# A nanobody against a TubC docking domain

Target, a TubC N-terminal docking domain-containing protein from Pseudomonadaceae: MAAIDYLREQGLTAQRVGSRVRLKPKGLITEDVRQYVKKHRLVLLAELAANDGEARRMSWKVIRDGRALCTMIGEPTTYHEAQEIARWRWPDAEILEN

Starting nanobody: DVQLVESGGGLVQPGGSLRLSCAASGFTFDNYALSWFRQAPGKEREFIGAIALRYGMMYYADSEKGRFTISRDNSKNTLYLQMNSLRPEDTAVYYCAAISLGPYVTADEVDYWGQGTLVTVSS

The site comprised a target strand running through C70, T71, M72 and I73, a helix bearing I85, W88 and R89, and the adjoining loop residue W90. The nanobody's M58 and Y60 formed backbone hydrogen bonds with the strand, R54 and Y55 of CDR2 lay against the helix, and CDR3 reached target R89 and W90.

All structures and binding effects described here were predicted by computation, not measured in an experiment. Numbering is sequential along each chain, and residues belong to the nanobody unless assigned to the target. Each design was built from and compared with the best so far, called the reference.

## The strand edge and the surface around target R89

The first design combined Y59→L, P103→W and Y104→D, and was predicted to impair binding. Y59 had packed against target C70, M72 and W90, P103 against target R89 and W90, and Y104 against target W90. The variant could not be placed reliably, so lost aromatic packing was only a plausible explanation.

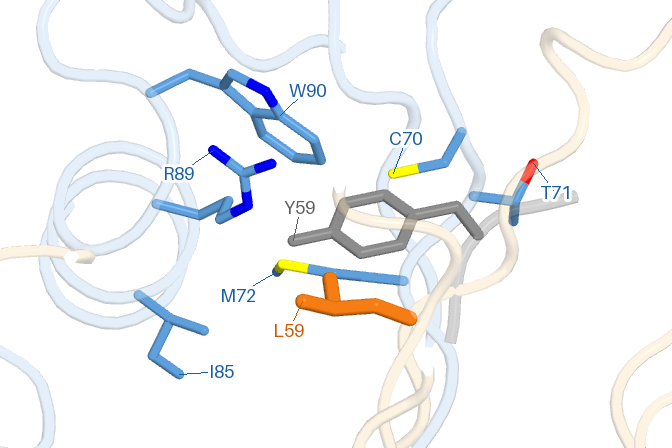
Y59→L beside target C70, M72 and W90, with the old side chain gray, the new one orange and target residues blue. Here and below, any dashes link polar atoms that lie close in one sampled model; the description keeps to bonds found in a majority of the models.

Pairing M58→T with V105→F was predicted to be neutral. M58 had rested on target I73, whereas V105 had no consistent partner. The new complex was too uncertain to interpret, and the starting nanobody remained the reference.

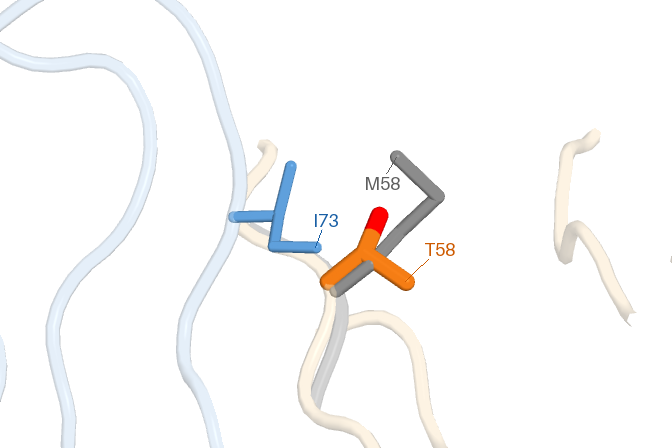
M58→T next to target I73.

A52→D together with M58→T was predicted to improve binding. T58 kept the backbone pairing with target I73 and exchanged methionine's packing for a hydrogen bond to that residue's backbone. D52 grazed target R89, where alanine had made no stable contact, suggesting a favorable attraction between charges. Y55 also gained contact with target P25. Both replacements were carried forward, although this comparison did not separate their effects.

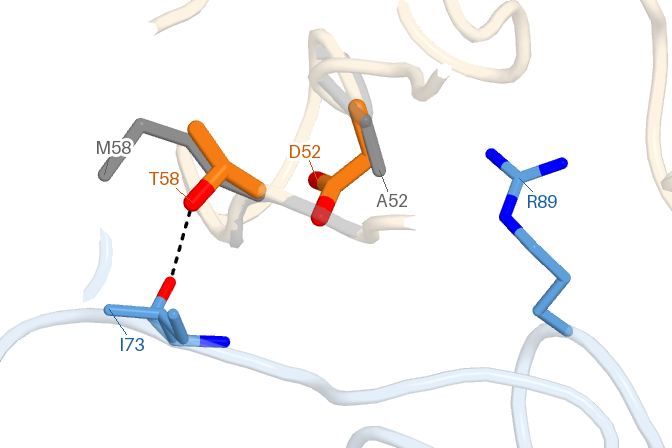
M58→T and A52→D with target I73 and R89, the old binder overlaid on the new pose.

With G102→Q and Y104→R, predicted binding was essentially unchanged. The old residues had only brushed target R89 and W90, and the new ones only brushed target R89, while Y55 left target P25. Such marginal contacts probably offered little to lose. Neither replacement was kept.

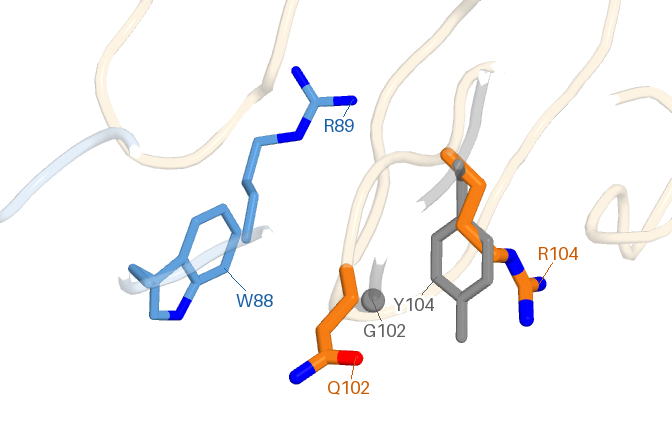
G102→Q and Y104→R with target W88 and R89, the old binder overlaid on the new pose.

The combination A33→S, G102→A and P103→S was also predicted to be neutral. In CDR1, S33 turned a faint contact with target R89 into a hydrogen bond. However, positions 102 and 103 lost their light contacts around target R89 and W90, and Y55 again left target P25. Gains and losses may have cancelled, and the reference stood.

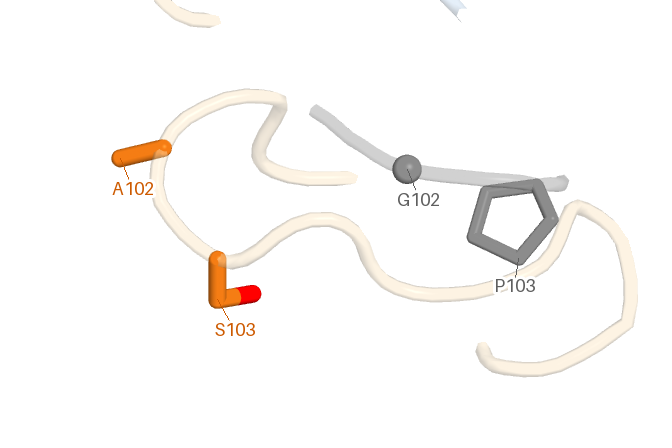
P103→S and G102→A, the old binder overlaid on the new pose, with no target residue near enough to draw.

## Hydrophobic packing by CDR2 and CDR3

Introducing Y55→F, M57→Y and T58→L was predicted to be deleterious. Y55 had hydrogen-bonded to the backbone of target G11 and touched target P25, I85 and W88. M57 had covered target M72, I73 and G74, and T58 had bonded to the backbone of target I73. Removing the hydroxyls at 55 and 58, or placing tyrosine at 57, might have been costly, but without a reliable model the cause remained open.

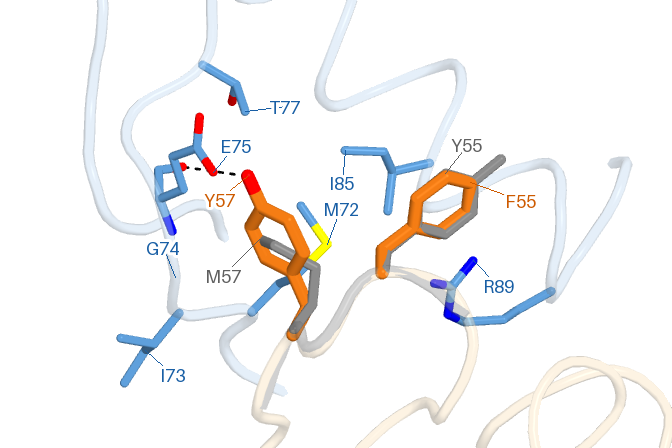
M57→Y and Y55→F among target M72, I73, G74 and I85.

The single replacement V105→F was predicted to be beneficial. Valine had touched target L69, whereas phenylalanine reached target C70, R89 and W90, probably because its broad ring could span strand and helix. L101 gained packing against target R89, and Y104 against target L69. This design became the reference. It differed from the earlier, neutral M58→T and V105→F design only by D52, which implied that the aspartate contributed too.

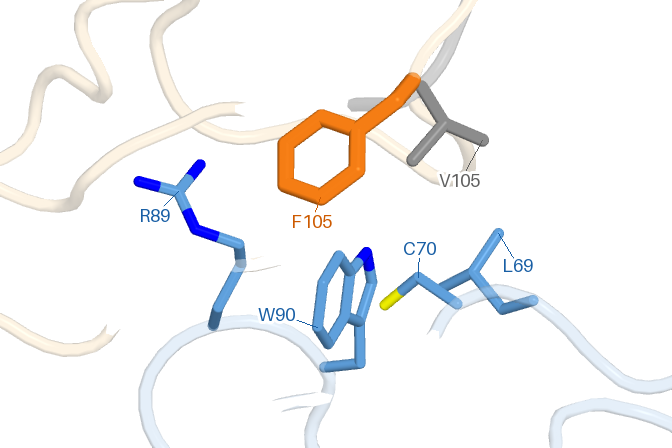
V105→F beside target L69, C70, R89 and W90.

Next came M57→F, T58→V and P103→R, which together were predicted to improve binding. F57 retained methionine's contacts with target M72, I73, G74 and I85 and extended to target T77. V58 lost threonine's extra hydrogen bond but preserved the backbone pairing. The backbone at 103 stayed bonded to target W90 while releasing target R64. Elsewhere, D62 gained a hydrogen bond to target T71, and N31 and S100 lost contacts with target W88 and R89, respectively. Wider aromatic packing and valine's preference for strands were both possible causes. All three replacements entered the reference.

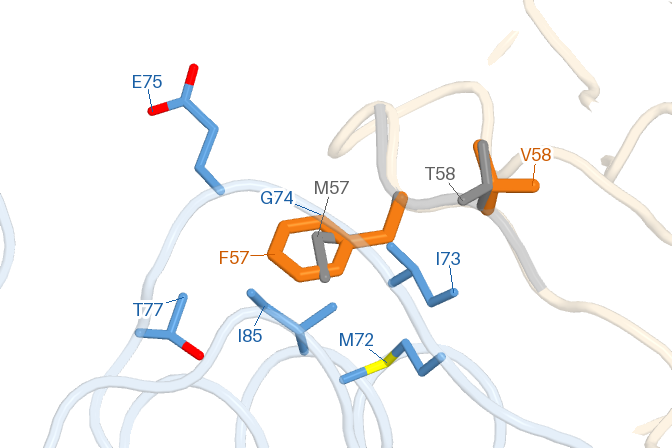
M57→F and T58→V with target M72, I73, G74, T77 and I85.

F57→M, V58→M and L101→V had a neutral predicted effect. M57 lacked the ring's contacts with target I73 and T77, but M58 packed against target I73, perhaps compensating. V101 met target W88 and R89 just as leucine had. The reference was retained.

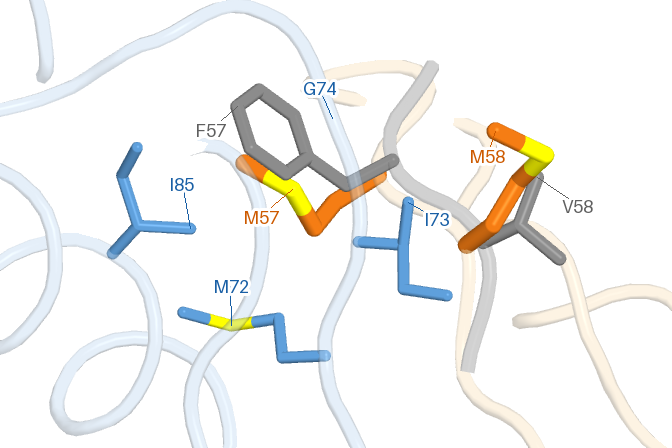
F57→M and V58→M with target M72, I73, G74 and I85, the old binder overlaid on the new pose.

A design carrying Y55→F, V58→L and Y104→D was predicted to bind about as well as the reference and was not adopted. F55 held target W88 but lost target I85, and L58 kept the backbone pairing. Y104 had packed against target R64 and L69 and hydrogen-bonded to target D65. Aspartate stayed against target L69 and formed salt bridges with target R64 and R67. Each replacement had appeared earlier in an unfavorable combination, showing why a group's result cannot be assigned to every member.

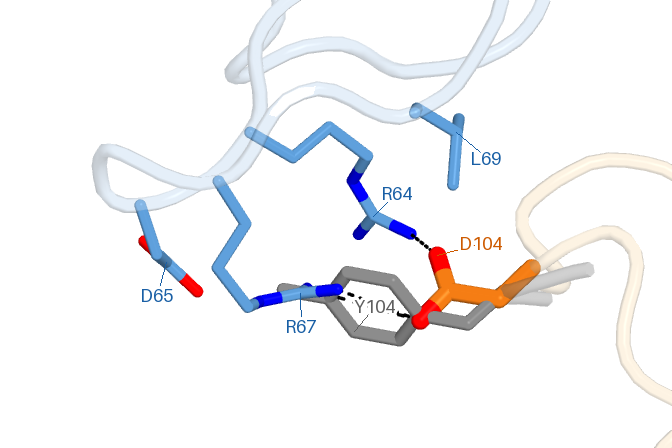
Y104→D among target R64, D65, R67 and L69.

## The target helix and neighboring W90

On its own, R54→P was predicted to impair binding. Arginine had lain against target W88, whereas proline found no lasting contact, and F57 lost target T77. A long cationic side chain suits a tryptophan ring, so its removal probably mattered, although proline may also have distorted CDR2.

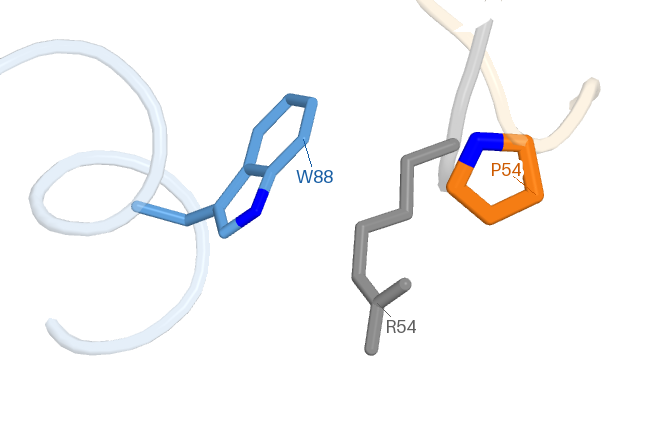
R54→P beside target W88.

The pair Y55→R and F105→R was predicted to be strongly deleterious. R55 formed a salt bridge with target E75 and still touched target I85, but gave up target W88. R105 left target C70 and W90 for target L69, with which Y104 lost contact. The new charge pair apparently could not make up for lost packing on both tryptophans.

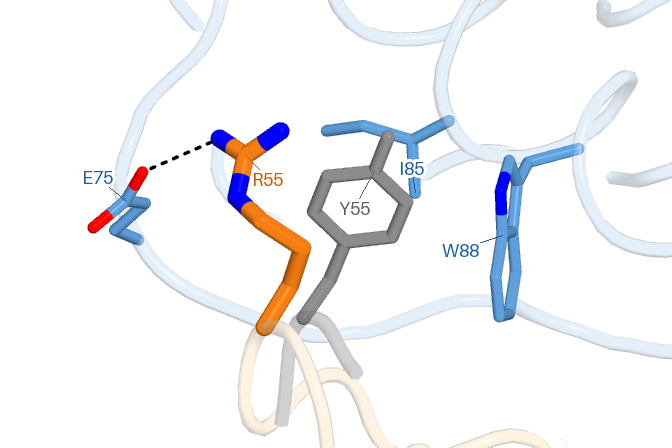
Y55→R with target E75, I85 and W88.

When A33→D was combined with F105→L, the prediction was for greatly impaired binding. D33 packed and formed a salt bridge with target R89, which alanine had scarcely reached. L105 kept target W90 but lost target C70. Although D62 gained a bond to the backbone of target T71, L101 lost its packing on target R89 and G102 its bond to target R64. Either the smaller leucine or the new charge could have unsettled CDR3.

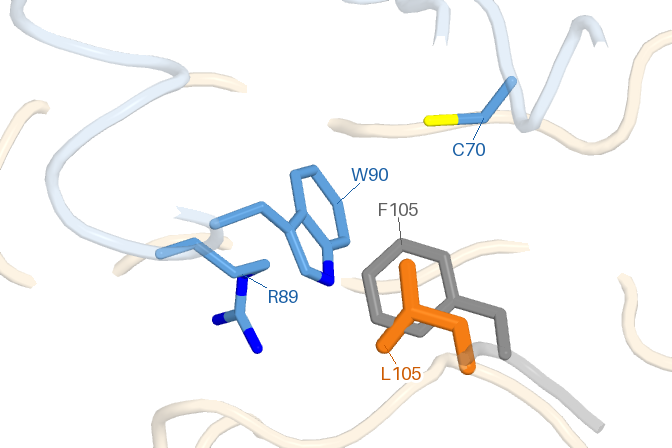
F105→L near target C70, R89 and W90.

Y59→F, S100→F and R103→K were predicted to be neutral as a group, leaving the reference in place. F59 reproduced tyrosine's packing on target C70, M72 and W90, suggesting that the hydroxyl was dispensable. Position 100 remained at the fringe of target R89, and lysine preserved the backbone hydrogen bond from 103 to target W90.

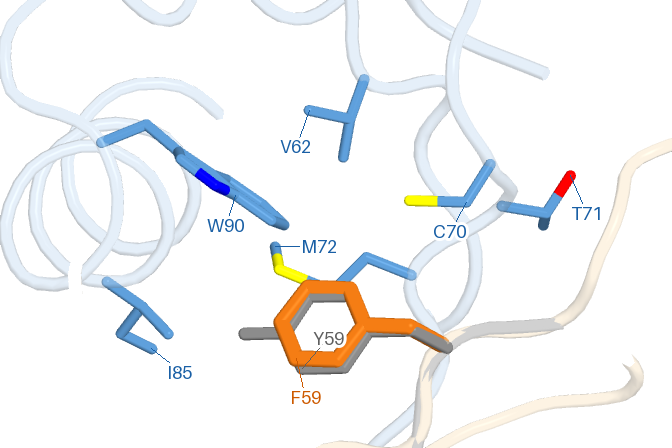
Y59→F among target C70, M72, I85 and W90.

D52→G with F105→Q was predicted to be deleterious. Glycine gave up the salt bridge to target R89 and merely grazed target W88. Q105 hydrogen-bonded to target R89 and stayed on target W90 but lost target C70, while Y59 gained packing on target R89. The new contacts seemed a poor exchange for the charge pair and the aromatic ring.

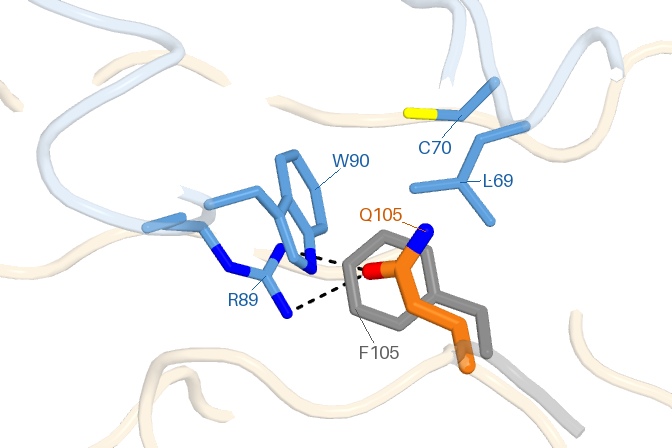
F105→Q beside target L69, C70, R89 and W90.

The set D30→I, D52→V and G102→F was predicted to impair binding severely. I30 lost only a faint contact with target W88, but V52 removed the salt bridge to target R89. G102 had used its backbone to bond to target R64 and R89, whereas phenylalanine packed against target P91 instead. New hydrogen bonds from S100 to target R89 and from Y104 to target R64 evidently did not compensate. Because position 102 had tolerated glutamine and alanine in an earlier reference, glycine could not be called essential.

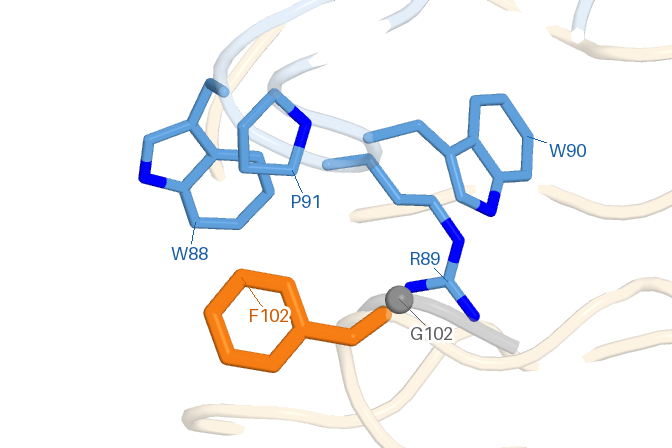
G102→F with target W88, R89, W90 and P91.

## The interface as a whole

The best design carried A52→D, M57→F, M58→V, P103→R and V105→F. It was predicted to bind far better than the starting nanobody, with moderate confidence in the modelled interface.

Its sequence: DVQLVESGGGLVQPGGSLRLSCAASGFTFDNYALSWFRQAPGKEREFIGAIDLRYGFVYYADSEKGRFTISRDNSKNTLYLQMNSLRPEDTAVYYCAAISLGRYFTADEVDYWGQGTLVTVSS

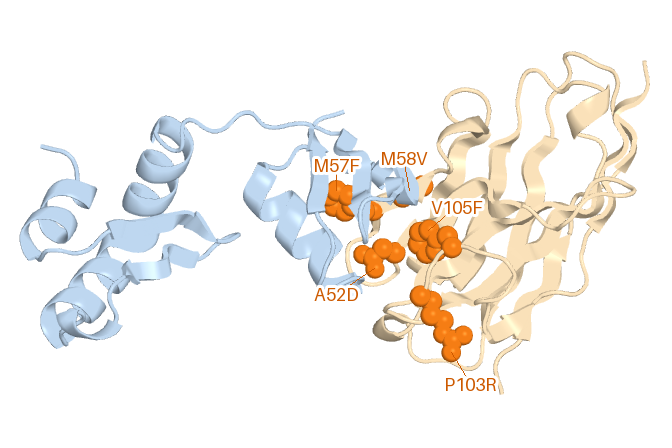
The whole final complex, with the target pale blue, the nanobody pale orange and side chains that differ from the start as orange spheres.

The predictions favored a binder that paired its backbone at 58 and 60 with target I73 and T71, placed an aspartate at 52 opposite target R89, and covered target C70 and W90 with aromatic rings at 59 and 105. They also favored arginine at 54 and an aromatic residue at 55 against target W88, with phenylalanine or methionine at 57 between strand and helix. Positions 58, 101, 103 and 104 accepted more than one kind of side chain.

The predictions argued against proline at 54. On the less direct evidence of combined replacements, they also disfavored removing the charge at 52, losing the ring at 55, 59 or 105, and placing phenylalanine at 102. Added salt bridges did not rescue designs that gave up the aromatic packing at 105.